# A nanobody against the helical face of a DUF1450 protein

This site on the DUF1450 domain-containing protein from Bacillota mixes two kinds of chemistry. Its helices present tyrosines, leucines and an isoleucine among glutamates and lysines, so a binder has to cover nonpolar surface while leaving the nearby charges either paired or in water. All structures and binding effects described here are inferred by computation, not observed in experiments.

Target sequence: MKKIKVCKRCSNLDVDKIKIYGKELNYKVKVGCIGKCSRSCPELTDKFVGRLDKQFIICDSQEEFLKQMYELK

Starting nanobody (VHH): ELQLVESGGGLVQAGGSLTVSCAASGFTPDFYGSGWSRQAPGKERELVAYIMILGLPIYEDTVKGRFTISRDNAKNTLYLQMNSLKPEDTAMYYCARKKDLTGDDYYWGQGTQVTVSG

In silico complex, binder last:
Amino acid sequence: MKKIKVCKRCSNLDVDKIKIYGKELNYKVKVGCIGKCSRSCPELTDKFVGRLDKQFIICDSQEEFLKQMYELK
Amino acid sequence: ELQLVESGGGLVQAGGSLTVSCAASGFTPDFYGSGWSRQAPGKERELVAYIMILGLPIYEDTVKGRFTISRDNAKNTLYLQMNSLKPEDTAMYYCARKKDLTGDDYYWGQGTQVTVSG
């Protein structure tokens, strides 16, 4: 089972939807610090970010982030 | 018991368009993830398009930009709009609906034939 980690404060993702899609795609979804966020990297302020296993994913939209989840499942 | 019936298949010339639909009857559960698969003679059934539980569409690479999946929850119907059809799109098209959110079990239809000539 693949793992995904998102942060409520800095991921810009709708965490409730990520959990639903994560269940559909058989991910273990965790909420917490992802190790890189807009506080340390201001260019991420408008990006949709999370960690899939050990890979840090940066997208321009939640739709693109979800498509990455689908492709990397 | 849920029954899925595909319709709208037929013969079409290359470059043409066709819409197939999949109507559900009987007891109908929630609209979990659902999609279209196709099977050409001598080939394995392959996923063509999938719409996730909250509406996000996913397409197989060879149909991206040409096919559009959609659903009408009120009519309990799944659609596949196929544009710019090619002979290699010729196949029996099956609709499928997940039985639950996390499982790997699907309800399947009987299929509708799409044949692209030229």
């Amino acid at each position: 089972m693949k793992k995904i980690k998102v942060c409520k404060r800095c991921s810009n993702l709708d965490v409730d939807k990520i959990k639903i899609y994560g269940k559909e795609l058989n991910y273990k979804v965790k909420v917490g610090c992802i190790g890189k966020c807009s506080r340390s990297c201001p260019e991420l302020t408008d990006k949709f970010v999370g960690r899939l296993d050990k890979q840090f994913i940066i997208c321009d939209s939640q739709e693109e982030f979800l498509k990455q989840m689908y492709e990397l499942k | 018991e849920l029954q899925l019936v595909e319709s709208g298949g037929g013969l079409v010339q290359a470059g043409g368009s066709l819409t197939v639909s999949c109507a559900a009857s009987g007891f109908t559960p929630d609209f979990y993830g659902s999609g279209w698969s196709r099977q050409a003679p001598g080939k394995e059934r392959e996923l063509v398009a999938y719409i996730m539980i909250l509406g996000l569409p996913i397409y197989e690479d060879t149909v991206k930009g040409r096919f559009t999946i959609s659903r009408d929850n009120a009519k309990n119907t799944l659609y596949l709009q196929m544009n710019s059809l090619k002979p290699e799109d010729t196949a029996m098209y099956y609709c499928a609906r997940k039985k639950d959110l996390t499982g790997d079990d699907y309800y399947w239809g009987q299929g509708t034939q799409v044949t692209v000539s030229g």

Residues are numbered sequentially along each chain, not by an antibody scheme. Each trial makes one substitution in the template, the best design up to that point.

## The CDR2 surface and the base of CDR3

Trial 1 changes the binder's leucine 56 to glutamine. This CDR2 leucine lies against the target's Tyr21, Glu63, Leu66 and Lys67. The variant is predicted to bind worse. It has no reliable modelled pose, but a polar amide probably suits the Tyr21 and Leu66 surface poorly.

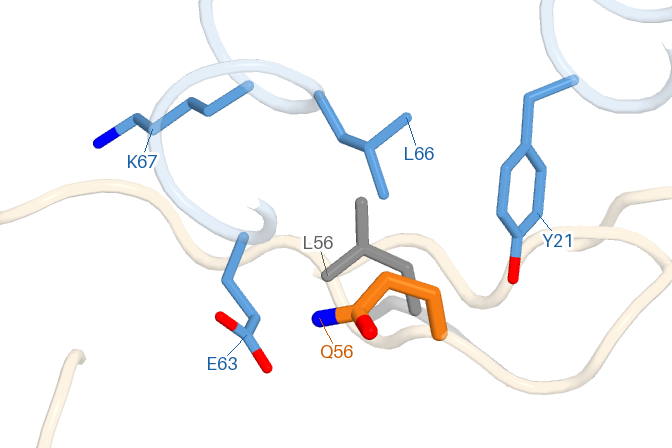
Leucine 56 (gray) to glutamine (orange), with target Tyr21, Glu63, Leu66 and Lys67 in blue. The close-ups each come from a single predicted structure, whose polar contacts are dashed; the text counts only contacts that most of the models share.

Trial 2 takes isoleucine 58 to serine, replacing a side chain that rests on target Lys67 and Tyr70. Predicted binding is far worse, and the binder's placement becomes uncertain. Serine likely offers too little carbon to cover the tyrosine ring and lysine stem.

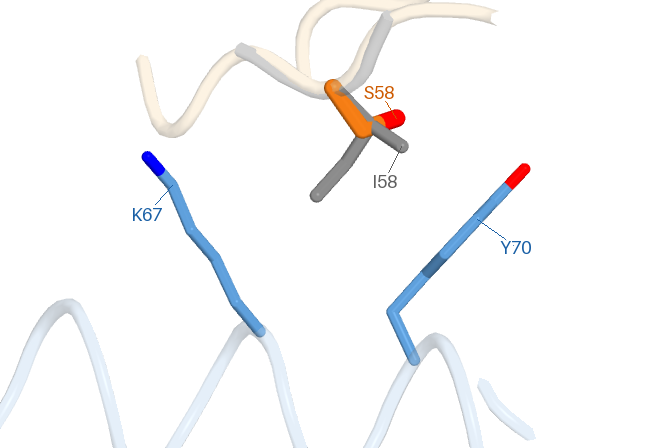
Isoleucine 58 to serine, overlaid on the template's pose beside target Lys67 and Tyr70.

In CDR3, trial 3 converts lysine 98 to asparagine. The lysine only grazes target Glu24. This design is predicted to bind far worse, with no dependable pose. So slight a contact does not explain the loss.

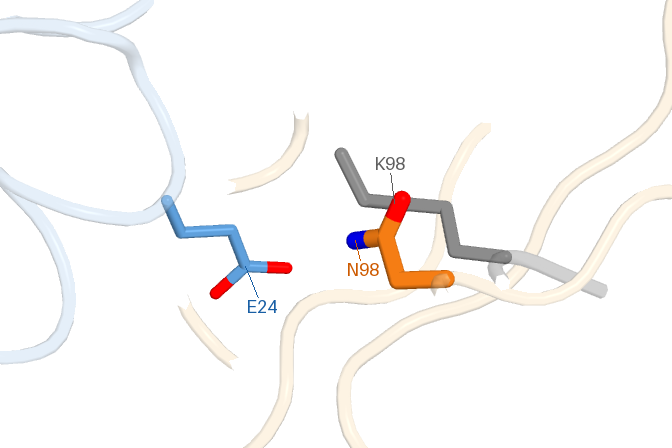
Lysine 98 to asparagine, near target Glu24.

Trial 4 changes methionine 52 to glutamine, where CDR2 meets the target's Tyr21, Glu24 and Leu25. Binding is predicted to be far worse, and no convincing complex emerges. The two side chains are similar in length, which points to polarity as the problem.

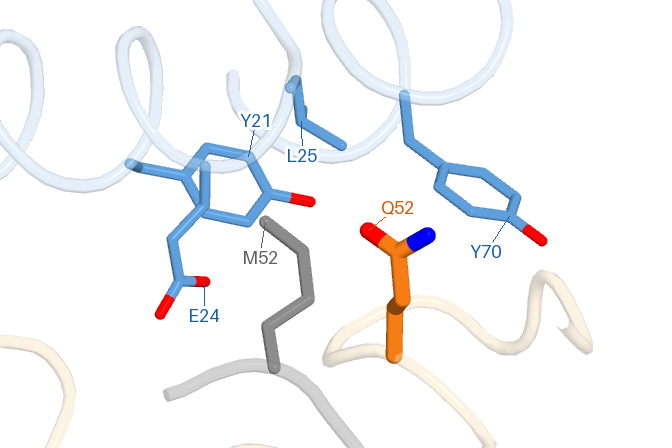
Methionine 52 to glutamine, with target Tyr21, Glu24, Leu25 and Tyr70.

Trial 5 takes leucine 56 to lysine, again over target Tyr21, Glu63, Leu66 and Lys67. The variant is predicted to bind far worse and cannot be placed reliably. Burying a charge close to Lys67 plausibly costs more than pairing with Glu63 could repay.

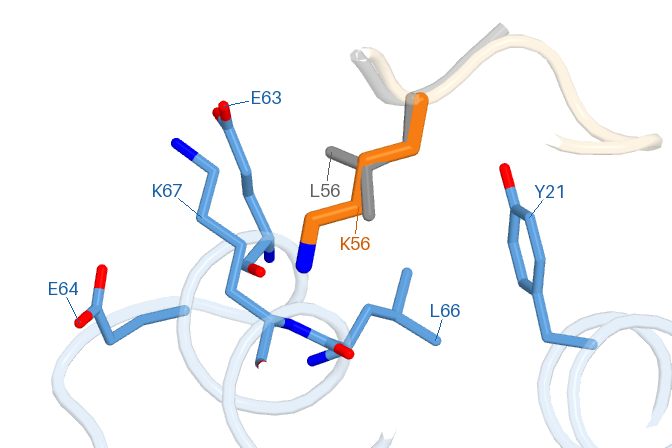
Leucine 56 to lysine, overlaid on the template's pose with target Tyr21, Glu63, Glu64, Leu66 and Lys67.

Trial 6 changes leucine 54 to isoleucine, at a contact with the target's Lys17, Ile20 and Tyr21. The prediction is far worse binding, with the pose unresolved. Because these residues are isomers, shape is the likely cause: isoleucine branches closer to the backbone and may distort the loop.

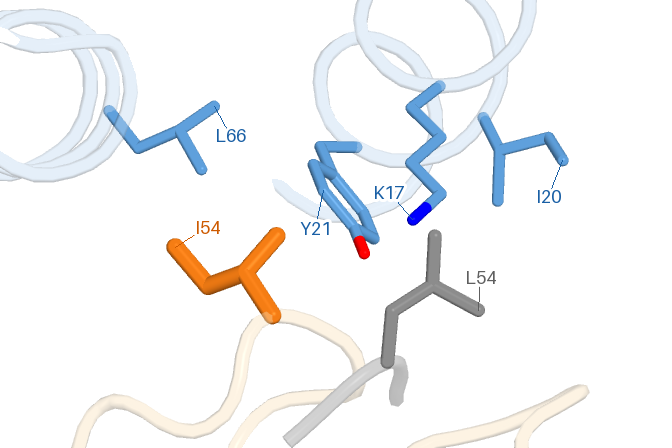
Leucine 54 to isoleucine, with target Lys17, Ile20, Tyr21 and Leu66.

Trial 7 takes methionine 52 to phenylalanine, against target Tyr21, Glu24 and Leu25. This design is predicted to bind better and becomes the template. Phe52 keeps those partners and reaches Leu66, suggesting that the ring fills the space between the helices more completely.

Elsewhere, binder Leu47 meets target Tyr70, Asp61 forms a salt bridge with target Lys67, and Lys98 hydrogen-bonds to the Glu24 backbone. The binder's Leu54, Leu56 and Leu101 lose contact with Lys17, Lys67 and Glu24, respectively.

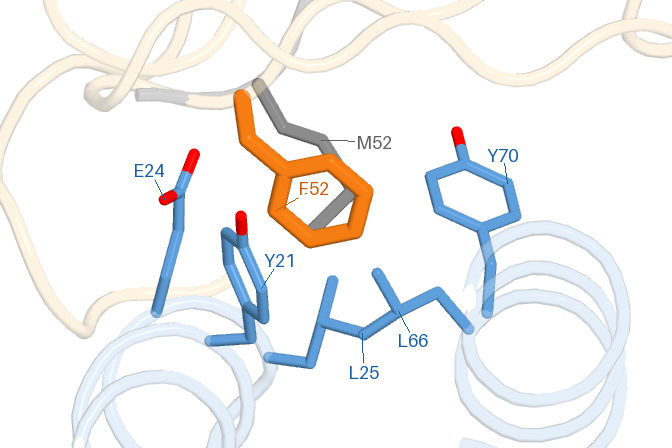
Methionine 52 to phenylalanine, with target Tyr21, Glu24, Leu25, Leu66 and Tyr70.

## The CDR1 edge

Trial 8 changes glycine 33 to histidine. In the template, the glycine's backbone hydrogen-bonds to target Glu24. The variant is predicted to bind worse. His33 both hydrogen-bonds to Glu24 and leans against it, so the contacts offer no clear explanation. The loop may need glycine's small size or flexibility.

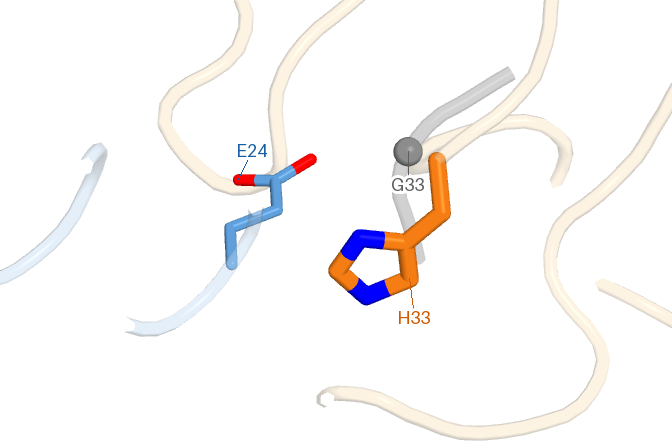
Glycine 33 to histidine, beside target Glu24.

## CDR2 across the helices

Trial 9 converts isoleucine 58 to histidine, over target Lys67 and Tyr70. Predicted binding is worse. His58 retains both neighbors, while binder Leu54 regains Lys17 and Leu101 regains Glu24. A flat, polar ring probably covers this patch less favorably than branched hydrocarbon does.

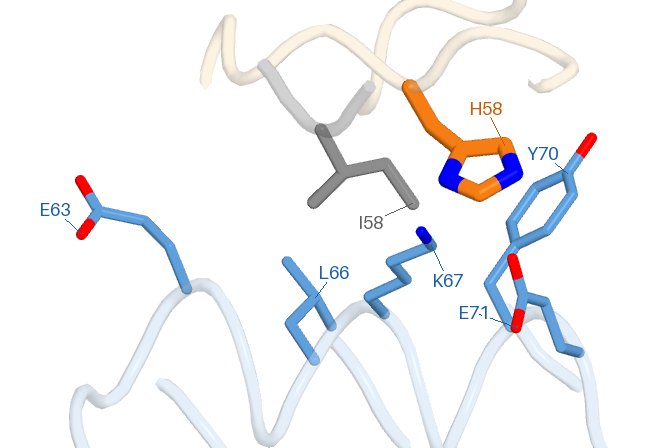
Isoleucine 58 to histidine, with target Glu63, Leu66, Lys67, Tyr70 and Glu71.

Trial 10 changes leucine 56 to phenylalanine. The leucine now touches the target's Tyr21 and Leu66. The result is predicted to bind better, and the substitution is carried forward. Phe56 keeps both contacts and adds Glu63. Together with the glutamine and lysine trials, this suggests that the position rewards broad nonpolar coverage.

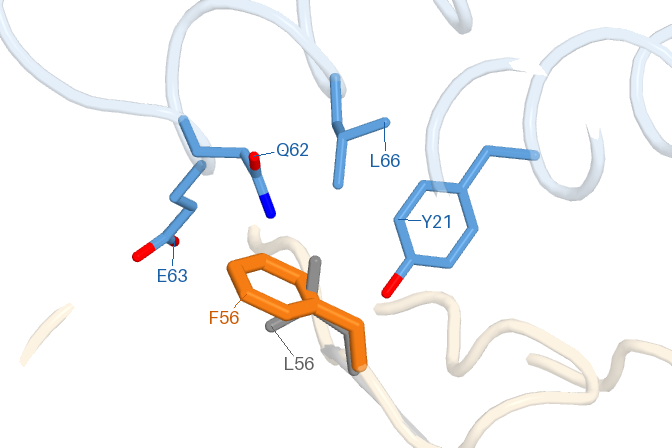
Leucine 56 to phenylalanine, with target Tyr21, Gln62, Glu63 and Leu66.

Trial 11 takes tyrosine 59 to leucine, at a residue whose backbone hydrogen-bonds to target Lys67. Binding is predicted to be worse. The bond survives, so it cannot account for the change. Perhaps the ring supports the nanobody's own structure.

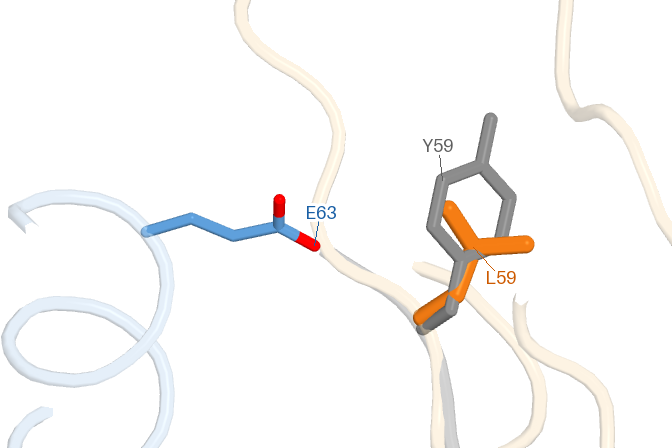
Tyrosine 59 to leucine, near target Glu63.

Trial 12 changes phenylalanine 52 to isoleucine, amid the target's Tyr21, Glu24, Leu25 and Leu66. This variant is predicted to bind far worse and yields no trustworthy pose. Hydrophobicity alone seems insufficient here, since isoleucine lacks the reach of either methionine or phenylalanine.

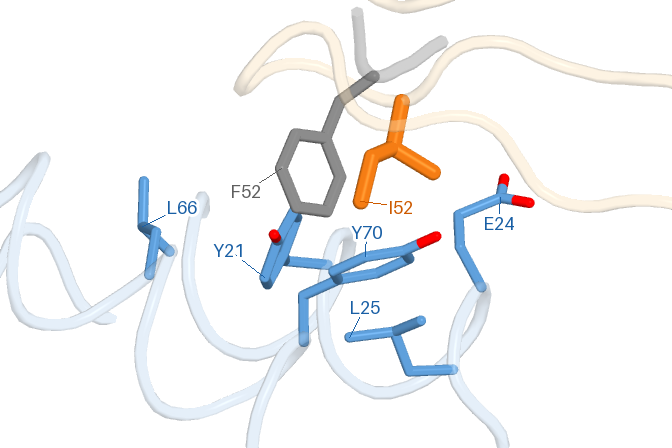
Phenylalanine 52 to isoleucine, with target Tyr21, Glu24, Leu25, Leu66 and Tyr70.

## Around target Glu24

Trial 13 converts aspartate 104 to glutamine in CDR3, where the aspartate just brushes target Lys73. The design is predicted to bind better and takes over as the template. Gln104 hydrogen-bonds to the backbone of target Glu24. The likely advantage is a longer, neutral side chain that can donate a hydrogen bond to a carbonyl, as a charged aspartate cannot.

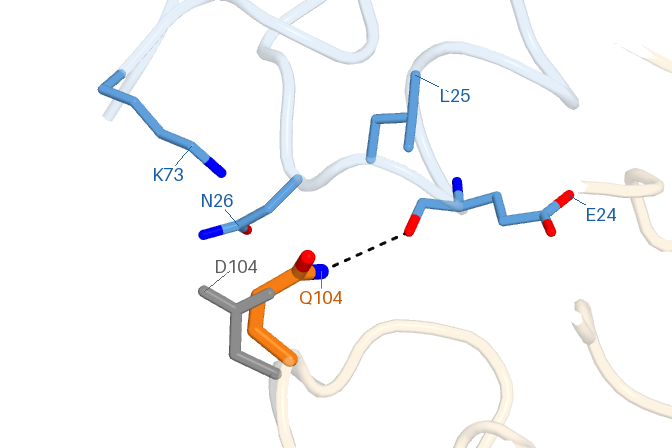
Aspartate 104 to glutamine, with target Glu24, Leu25, Asn26 and Lys73.

Trial 14 changes isoleucine 53 to proline. The isoleucine sits against target Glu24 and hydrogen-bonds to it through its own backbone. Far worse binding is predicted, with no well-defined pose. Proline has no backbone NH and restricts loop geometry, either of which could break that bond.

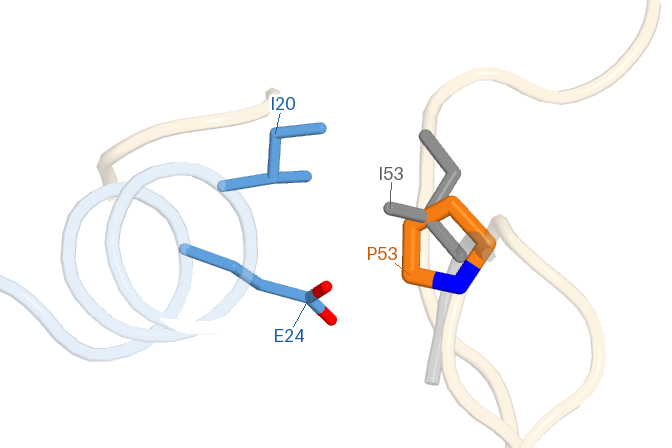
Isoleucine 53 to proline, with target Ile20 and Glu24.

## Around target Tyr70

Trial 15 takes isoleucine 58 to tyrosine. In the current template, the isoleucine touches target Glu63, Lys67 and Tyr70. The variant is predicted to bind far worse. Tyr58 lies on Tyr70 and Glu71 instead. Binder Tyr59 loses its backbone hydrogen bonds to Glu63 and Lys67, and Phe56 loses Gln62, although Leu101 regains Glu24. The bulky ring probably pushes this stretch of CDR2 off the helix.

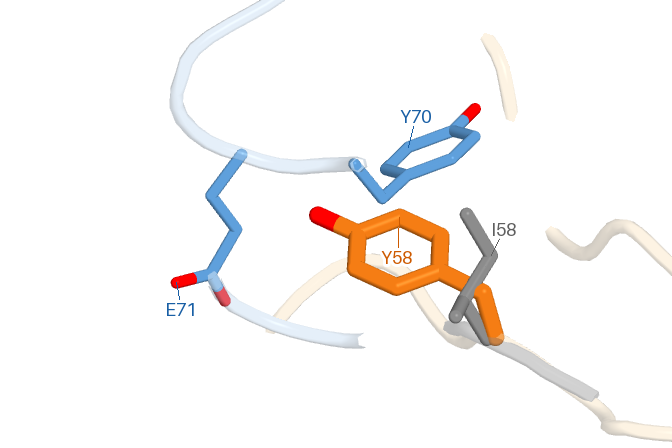
Isoleucine 58 to tyrosine, with the template overlaid on the variant's pose beside target Tyr70 and Glu71.

Trial 16 changes tyrosine 50 to lysine. This CDR2 tyrosine hydrogen-bonds to target Glu24 and rests against Tyr70. Predicted binding is worse. Lys50 keeps the Tyr70 contact and forms a salt bridge with Glu24, while its surroundings rearrange.

The binder gains a Gly33 backbone bond to Glu24, along with contacts from Ile53 to Ile20 and Leu101 to Glu24. It loses Gln104's bond to the Glu24 backbone, Lys98's packing against Glu24, and Tyr59's backbone bond to Glu63. The new charge pair apparently does not repay these losses.

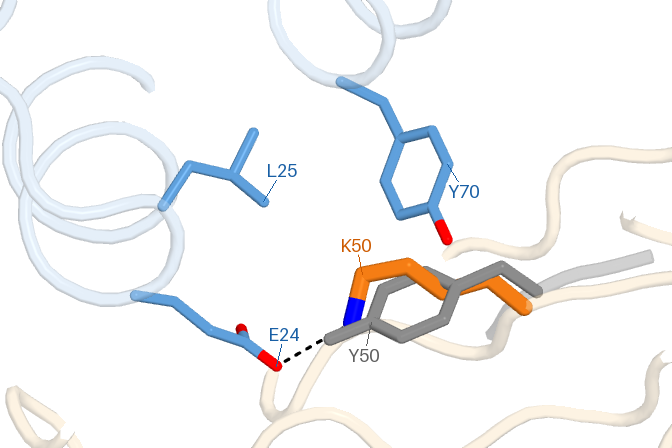
Tyrosine 50 to lysine, with target Glu24, Leu25 and Tyr70.

Trial 17 converts tyrosine 106 to phenylalanine, at a CDR3 position in marginal contact with target Tyr70. The variant is predicted to bind about as well as the template, which is retained. Phe106 makes no consistent target contact, so the hydroxyl likely matters little.

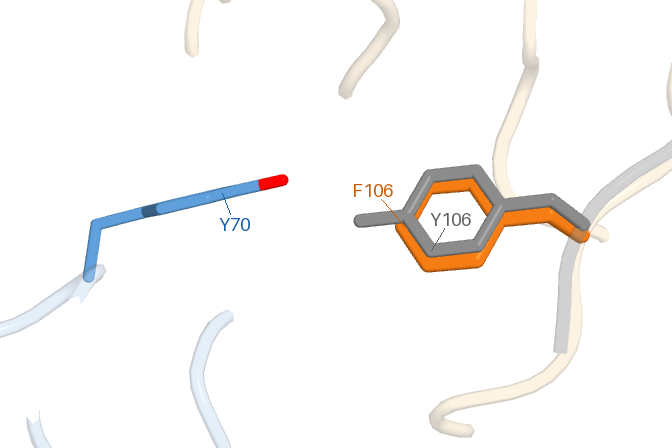
Tyrosine 106 to phenylalanine, near target Tyr70.

## The whole interface

The best design comes from trial 13 and combines methionine 52 to phenylalanine, leucine 56 to phenylalanine and aspartate 104 to glutamine. It is predicted to bind far better than the starting nanobody, with moderate confidence in the modelled interface.

Final sequence: ELQLVESGGGLVQAGGSLTVSCAASGFTPDFYGSGWSRQAPGKERELVAYIFILGFPIYEDTVKGRFTISRDNAKNTLYLQMNSLKPEDTAMYYCARKKDLTGQDYYWGQGTQVTVSG

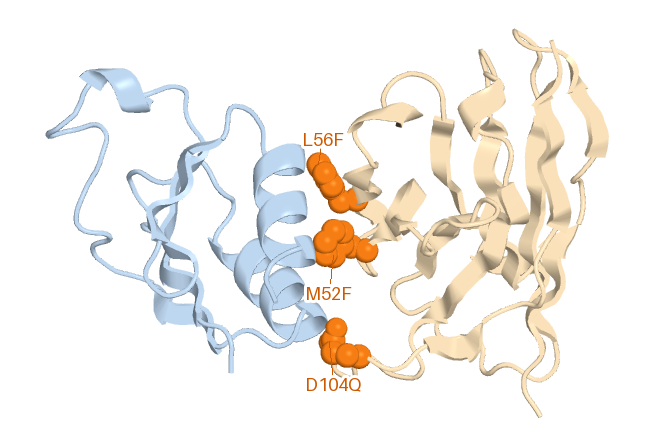
The final complex, with the target pale blue, the binder pale orange, and the substituted Phe52, Phe56 and Gln104 side chains as orange spheres.

The predictions favor a nonpolar CDR2 surface closely shaped to the helices. Phenylalanines at binder positions 52 and 56 cover target Tyr21 and Leu66. Position 54 prefers leucine to its isomer, and position 58 prefers isoleucine to serine, histidine or tyrosine against target Lys67 and Tyr70.

Around that core, the modelled interface supplies hydrogen bonds to target Glu24 from Tyr50 and the Ile53 backbone, while Lys98 and Gln104 engage its main chain. Along the other helix, the Tyr59 backbone bonds to target Lys67 and Glu63. These also form salt bridges with framework Asp61 and Lys64, respectively, though no trial tests either framework residue.

The predictions argue against polar or charged replacements in the core, branching near the backbone at 52 or 54, and proline at 53. They also favor keeping Gly33, Tyr50, Tyr59 and Lys98 over the replacements tried, even where a replacement offers an extra contact or a salt bridge.